Side-chain swaps in a nanobody designed against THEM4

The target was the acyl-coenzyme A thioesterase THEM4 from Megasphaera: MDLKQTDAANRDTWCFACGTDNPIGLKLKMTITGQSCVAYFTPRREHQSYADRMHGGLISTLLDEVMGDYIFKTTGIPAYTAKIDVRFRKAARIGETLKVEGRIVQHRGRLYITEGSVTKEDGTVVAEATARMMTAK

The starting binder was a nanobody (VHH): QVQLVESGGGLVQAGGSLRLSCGASGTISSLNTIGWYRQASGKQRELVASILGNGVTDYADSVKGRFTISRDNAKNTVYLQMNSLKPEDTAVYYCKANQYASGRHYNYWGQGTQVTVSS

This is the structural model for those sequences.
């Protein structure tokens, strides 16, 4: 029985959310902390919707990425979003550093139920999400 | 880098119980997912139970309610408690672990332990 390495090193370097080579990408850097996947993101002018306000679609992208990356790092298998529900609570302002966190809360076969949150440094909840994620296998 | 060794298999009567152990040469707290798979003669290997680093578990429908996966980080061991065994549970049982480290995924498999359930 072989011990095999899976080549996970930066195969998706053009990912809009985390790819290092994507010139318009968010370049999100994610860390597993045992219980969750965490990243920090400070929106710039390029990320605004209305003046001084981060685009809600990009907030959703942050959530989708951390929840999917947790599954990938945990299982070695890419996960695809089947459904994401995002609840926006407060605006995120340009220049405010956000904590983005995702975790698996339930797993059945290829199905992973995940939760995520975006919070400000002072603890204010910007957004919350749940998702249904499916692995290819 | 990590070696997995299964133990606890054997012959048991239907309705009986066995506990499988998977010992690891490395620290199991560094493993992201640990699971038990089984392969009956002439069949594909199938997932039986898994446990994630955060404690979330999953079970195949055929064993749900009868089998329990658990991990003991202090003993560096993952267990599969198998109750109410049926002849259909006869298979070689394998421990598998995934580790994400330094941007890479590593998969480790044990050598397997035979479980035989007689009617």
């Amino acid at each position: 029985m072989d011990l095999k390495q899976t080549d996970a090193a930066n195969r998706d370097t053009w990912c809009f959310a985390c790819g290092t080579d994507n010139p318009i990408g968010l370049k999100l850097k994610m860390t597993i902390t045992g219980q969750s996947c965490v990243a920090y993101f400070t929106p710039r002018r390029e990320h605004q919707s209305y003046a001084d306000r981060m685009h809600g679609g990009l907030i959703s992208t942050l959530l989708d990425e951390v929840m999917g990356d947790y599954i990938f790092k945990t299982t070695g298998i890419p996960a695809y979003t089947a459904k994401i529900d995002v609840r926006f609570r407060k605006a995120a302002r340009i220049g405010e550093t956000l904590k983005v966190e995702g975790r698996i809360v339930q797993h059945r076969g290829r199905l992973y139920i995940t939760e995520g949150s975006v919070t400000k440094e002072d603890g204010t909840v910007v957004a919350e999400a749940t998702a249904r994620m499916m692995t290819a296998k | 880098q990590v070696q997995l060794v299964e133990s606890g298999g054997g012959l048991v009567q239907a309705g009986g119980s066995l506990r499988l152990s998977c010992g690891a040469s490395g620290t199991i707290s560094s493993l992201n997912t640990i699971g038990w798979y089984r392969q009956a003669s002439g069949k594909q290997r199938e997932l039986v139970a898994s446990i994630l680093g955060n404690g979330v578990t999953d079970y195949a429908d055929s064993v749900k309610g009868r089998f329990t996966i658990s991990r003991d980080n202090a003993k560096n061991t993952v267990y599969l408690q198998m109750n109410s065994l049926k002849p259909e549970d006869t298979a070689v049982y394998y421990c598998k672990a995934n580790q994400y480290a330094s941007g890479r995924h590593y998969n480790y498999w044990g050598q397997g332990t035979q479980v035989t359930v007689s009617s």

The site comprised the target's N-terminal stretch (M1 to A9), a helix end (Y70 to G76), a strand and turn (I104 to G109), and nearby Q35 and Y112. Initially, the binder's CDR1 met target T74, its CDR2 lay along I104 to G109, and its CDR3 touched both the N-terminal strand and the helix. Numbering is sequential along each chain rather than by an antibody scheme.

All structures and binding outcomes were computed, not measured. Each mutant was made from, and compared with, the best design so far, called the baseline.

Mutant 1. With T33→H + H105→Y, the binder was predicted to grip the target far worse. In CDR1, T33 had hydrogen-bonded to the backbone of target T74. In CDR3, H105 had bonded to the backbones of target T6 and F72 and packed against F72, K73 and G76. The mutant could not be placed reliably, and either larger side chain might have crowded the helix end.

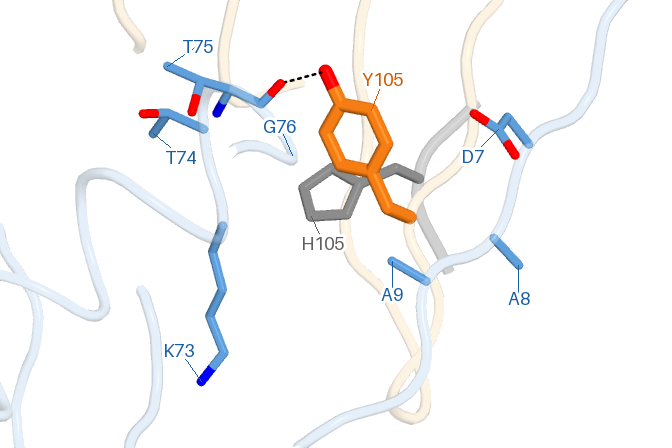
H105→Y near target D7 to A9 and K73 to G76, with the old side chain gray, the new one orange and the target blue. The close-ups each come from a single predicted structure, whose polar contacts are dashed; the discussion ignores those that don't recur across predictions.

Mutant 2. For T33→I + S50→A + R104→G, predicted binding deteriorated sharply, with no dependable binding mode. The swaps removed the hydroxyls of T33 and of CDR2's S50, which had grazed target H107. They also put flexible glycine in CDR3, where R104 had brushed target Q5, T6 and A8. Their effects could not be separated.

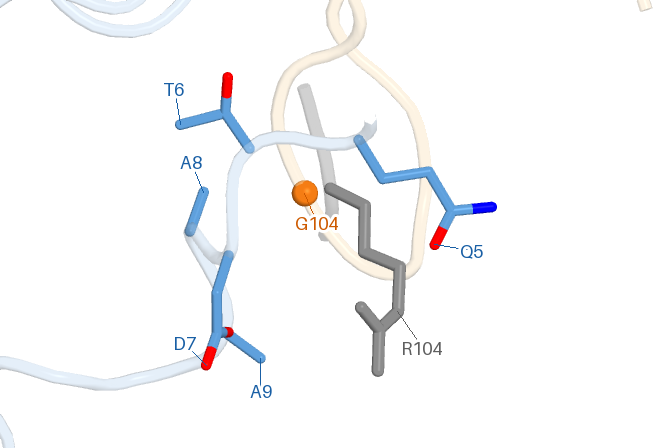
R104→G, laid onto the earlier design's pose, near target Q5 to A9.

Mutant 3. Versus the baseline, R104→Q was predicted to be an equally good binder. Glutamine only grazed target K4, and binder Y108 lost its packing against target L3. The arginine's charge apparently contributed little.

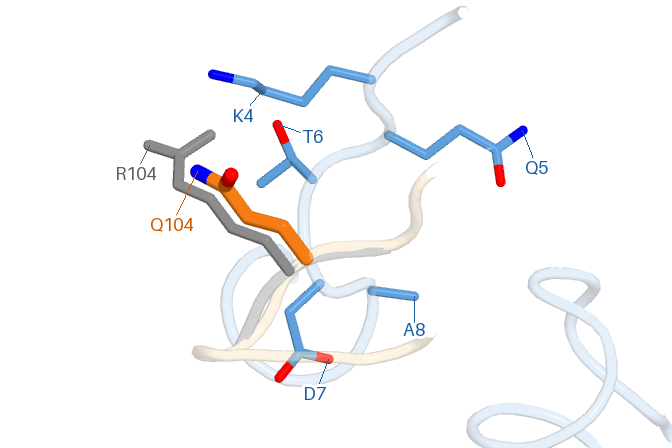
R104→Q near target K4 to A8.

Mutant 4. The modelled binding of Y100→S + Y106→L fell far below the baseline. These CDR3 tyrosines had packed against target K73 and Q5, respectively, and without them no convincing complex emerged. Aromatic rings offer broad surfaces to such long side chains, so either loss could have mattered.

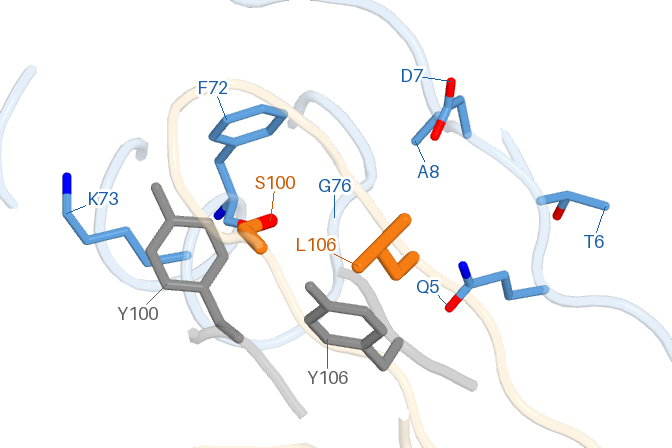
Y100→S + Y106→L near target Q5 to A8, F72, K73 and G76.

Mutant 5. With T33→Q, the predicted grip was about the same. A light touch on target T74 and T75 replaced the hydrogen bond to T74, and binder Y108 again left target L3. That hydrogen bond therefore seemed dispensable.

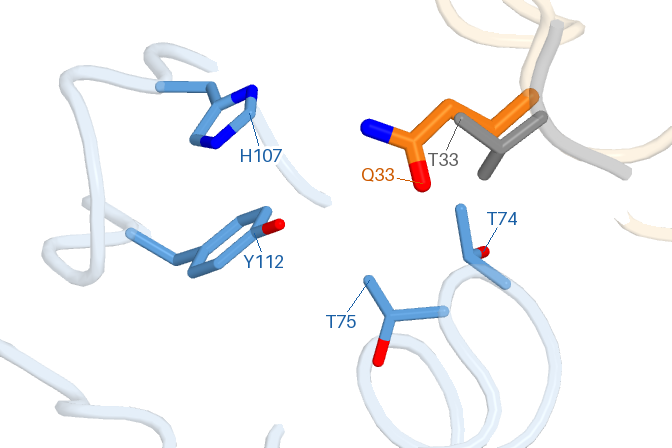
T33→Q near target T74, T75, H107 and Y112.

Mutant 6. For T33→L + G53→A + N107→K, predicted binding improved, and this became the baseline. L33 only brushed target T74, while A53 in CDR2 grazed target G34 as glycine had. In CDR3, position 107 moved its backbone pairing from target K4 to Q5, and Y108 lost contact with target L3. The shifted strand pairing may have helped, but no swap was tested alone.

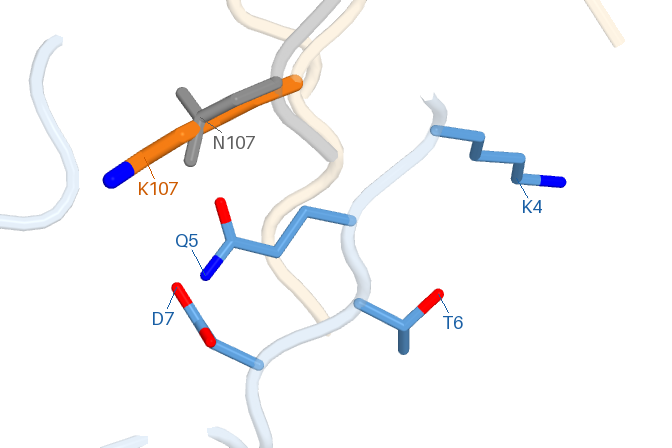
N107→K near target K4 to D7.

Mutant 7. Versus the baseline, T57→S + Y100→R was predicted to be a much weaker binder and had no reliable placement. T57 in CDR2 had only skimmed target H107, whereas Y100 had packed against target K73. Losing the ring, here for a positive charge beside a lysine, was the likelier cause, although it was not isolated.

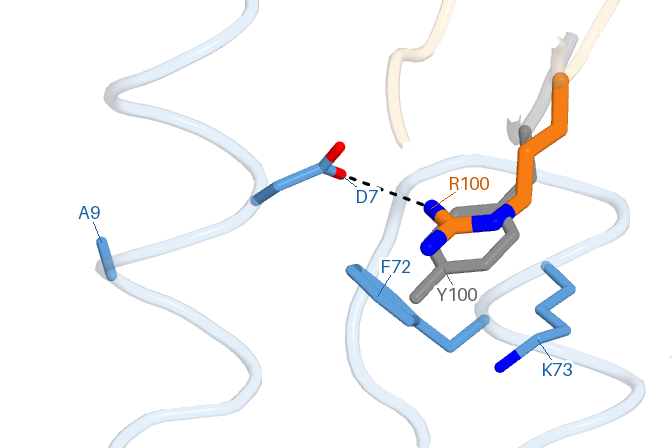
Y100→R near target D7, A9, F72 and K73.

Mutant 8. The modelled binding of V56→M + G103→E + Y106→F underperformed the baseline by a wide margin. In CDR2, methionine added target I104 to valine's contacts with V105 and Q106, but binder N54 lost its hydrogen bond to the I104 backbone. In CDR3, E103 gave up glycine's backbone pairing with target A9, and F106 only brushed target Q5 and T6, where tyrosine had packed on T6. The added packing apparently could not offset these losses.

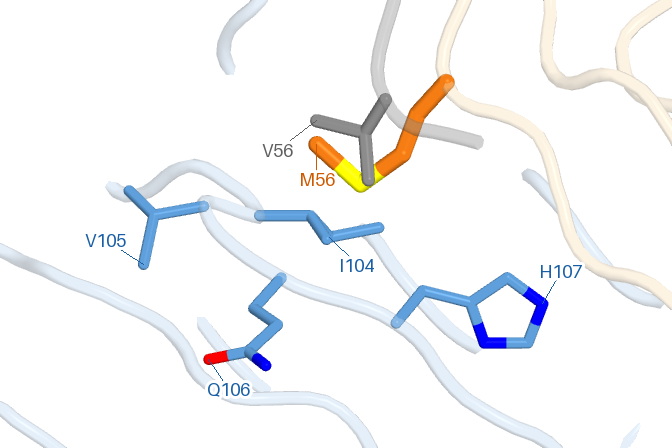
V56→M near target I104 to H107.

Mutant 9. With R104→Q on the current baseline, the predicted grip was about the same. Arginine had lightly touched target T6, D7 and A8, and glutamine made no lasting contact, again suggesting a peripheral position.

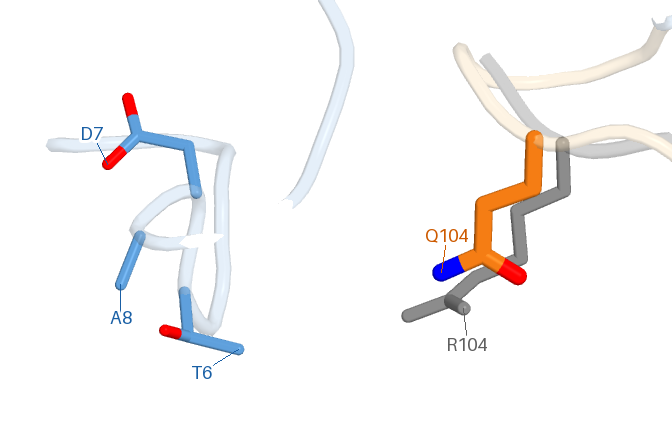
R104→Q near target T6, D7 and A8.

Mutant 10. For H105→F + K107→Y, predicted binding improved, and both swaps were carried forward. F105 lacked histidine's hydrogen bonds to the backbones of target D7 and F72, but packed on D7 as well as F72, K73 and G76. Y107 lost the pairing with target Q5 and grazed K4, T75 and G76. A nonpolar ring may have suited the space between strand and helix, though the gain belonged to the pair.

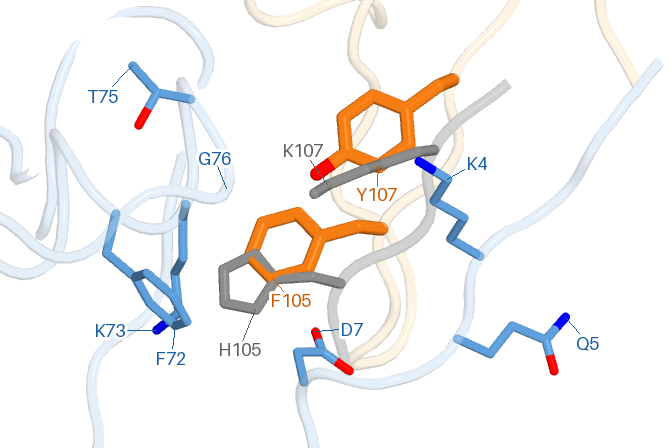
H105→F + K107→Y near target K4, Q5, D7, F72, K73, T75 and G76.

Mutant 11. Versus the baseline, G103→S was predicted to be an equally good binder. Glycine had skimmed target D7 and A8, and serine skimmed A9, so there seemed to be room for a small side chain.

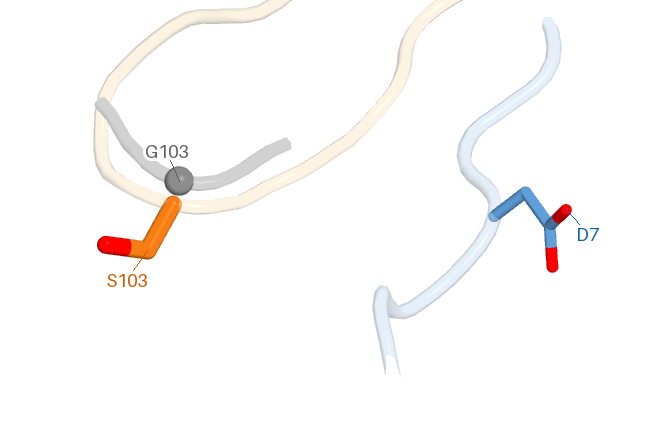
G103→S near target D7.

Mutant 12. The modelled binding of L33→W + V56→F + R104→H fell far short of the baseline, with no credible complex. L33 and R104 had touched the target only lightly, whereas V56 had packed along target I104 to Q106. Bulky rings at 33 or 56 may not have fitted against the helix end or strand.

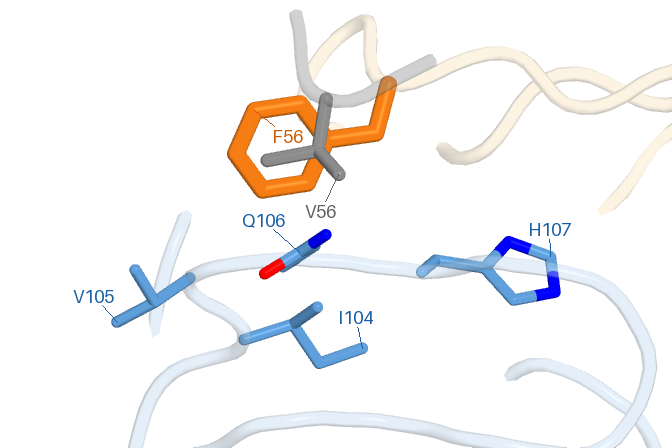
V56→F near target I104 to H107.

Mutant 13. With V56→S, the binder was predicted to grip far better, and it became the baseline. Serine gave up packing on target I104 and V105, kept Q106, and hydrogen-bonded to both the backbone and side chain of H107. Binder S50 also gained a bond to H107, and binder N32 bonded to target Y70 and T74, while binder A53 and N54 lost packing on target G34 and Q35. The small hydroxyl side chain probably satisfied the strand's polar groups and let the neighboring loops reseat.

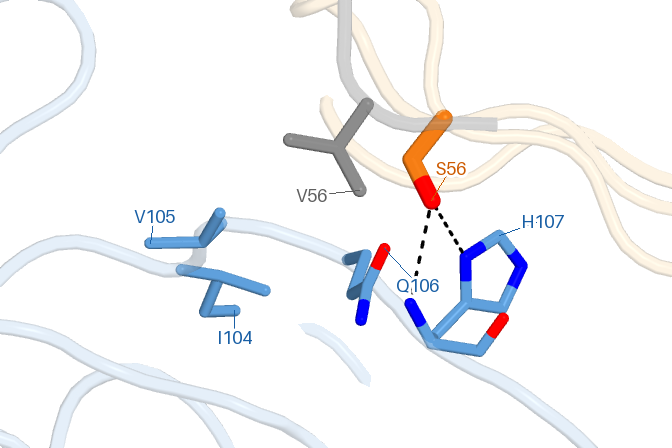
V56→S near target I104 to H107.

Mutant 14. For G103→S + R104→Q, predicted binding persisted essentially unchanged. S103 kept the backbone pairing with target A9 that glycine made in this baseline. Q104 only brushed target D7 and A8, so arginine's packing on D7 appeared to be worth little.

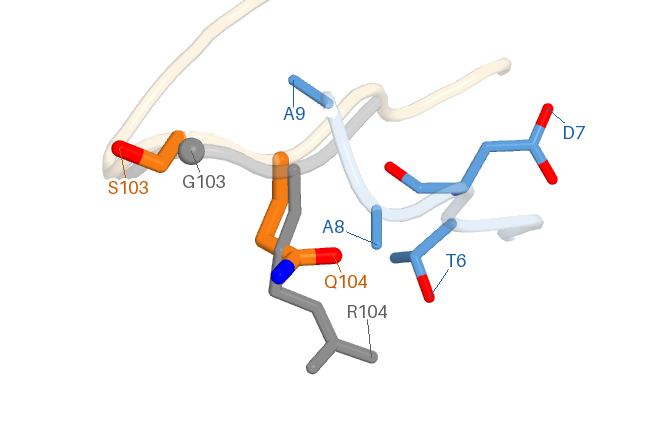
G103→S + R104→Q near target T6 to A9.

Mutant 15. Versus the baseline, G103→S was predicted to bind equally well. Light contact with target D7 to A9 replaced the pairing with A9, and binder N32 lost its bond to target Y70. Neither bond seemed essential.

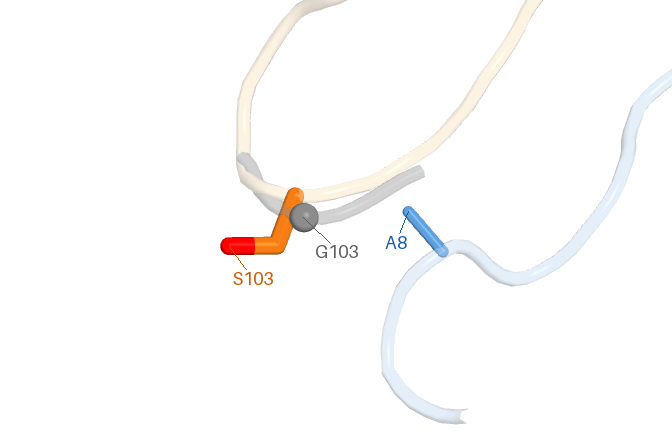
G103→S near target A8.

The best design was mutant 13, which carried T33→L + G53→A + V56→S + H105→F + N107→Y and was predicted to bind far better than the start, with a confidently modelled interface: QVQLVESGGGLVQAGGSLRLSCGASGTISSLNLIGWYRQASGKQRELVASILANGSTDYADSVKGRFTISRDNAKNTVYLQMNSLKPEDTAVYYCKANQYASGRFYYYWGQGTQVTVSS

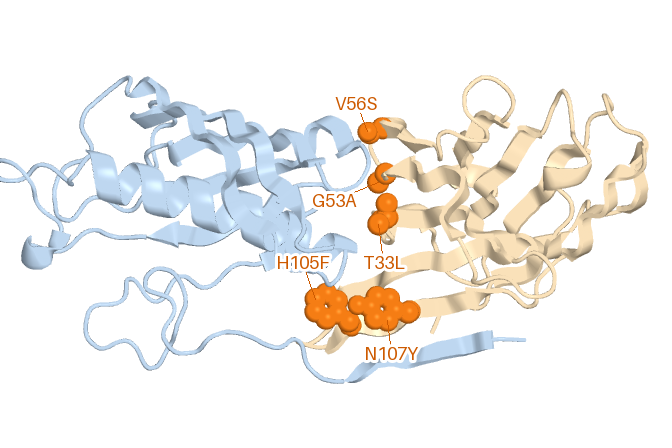
The final complex, with the target pale blue, the binder pale orange and side chains that differ from the start as orange spheres.

Along the target's I104 to G109 strand and turn, the predictions favored a small hydrogen-bonding residue at binder position 56, the only swap shown to help on its own. Around that serine, binder S50 bonded to target H107, N54 and D58 bonded to the target backbone, and L52 packed on target I104 and H107.

At the helix end, they favored polar binder residues N32 and N98 bonding around target T74, with aromatic Y100 on K73 and F105 between the helix and N-terminal strand. Binder Y106 packed on target Q5, and CDR3 paired with the backbone of target D7 and A9. Binder position 33 tolerated threonine, glutamine or leucine, position 103 glycine or serine, and position 104 arginine or glutamine.

The predictions argued against bulky residues at binder position 56, rings at 33, glutamate at 103 and loss of the tyrosines at 100 or 106, although each of these was tested only alongside other swaps.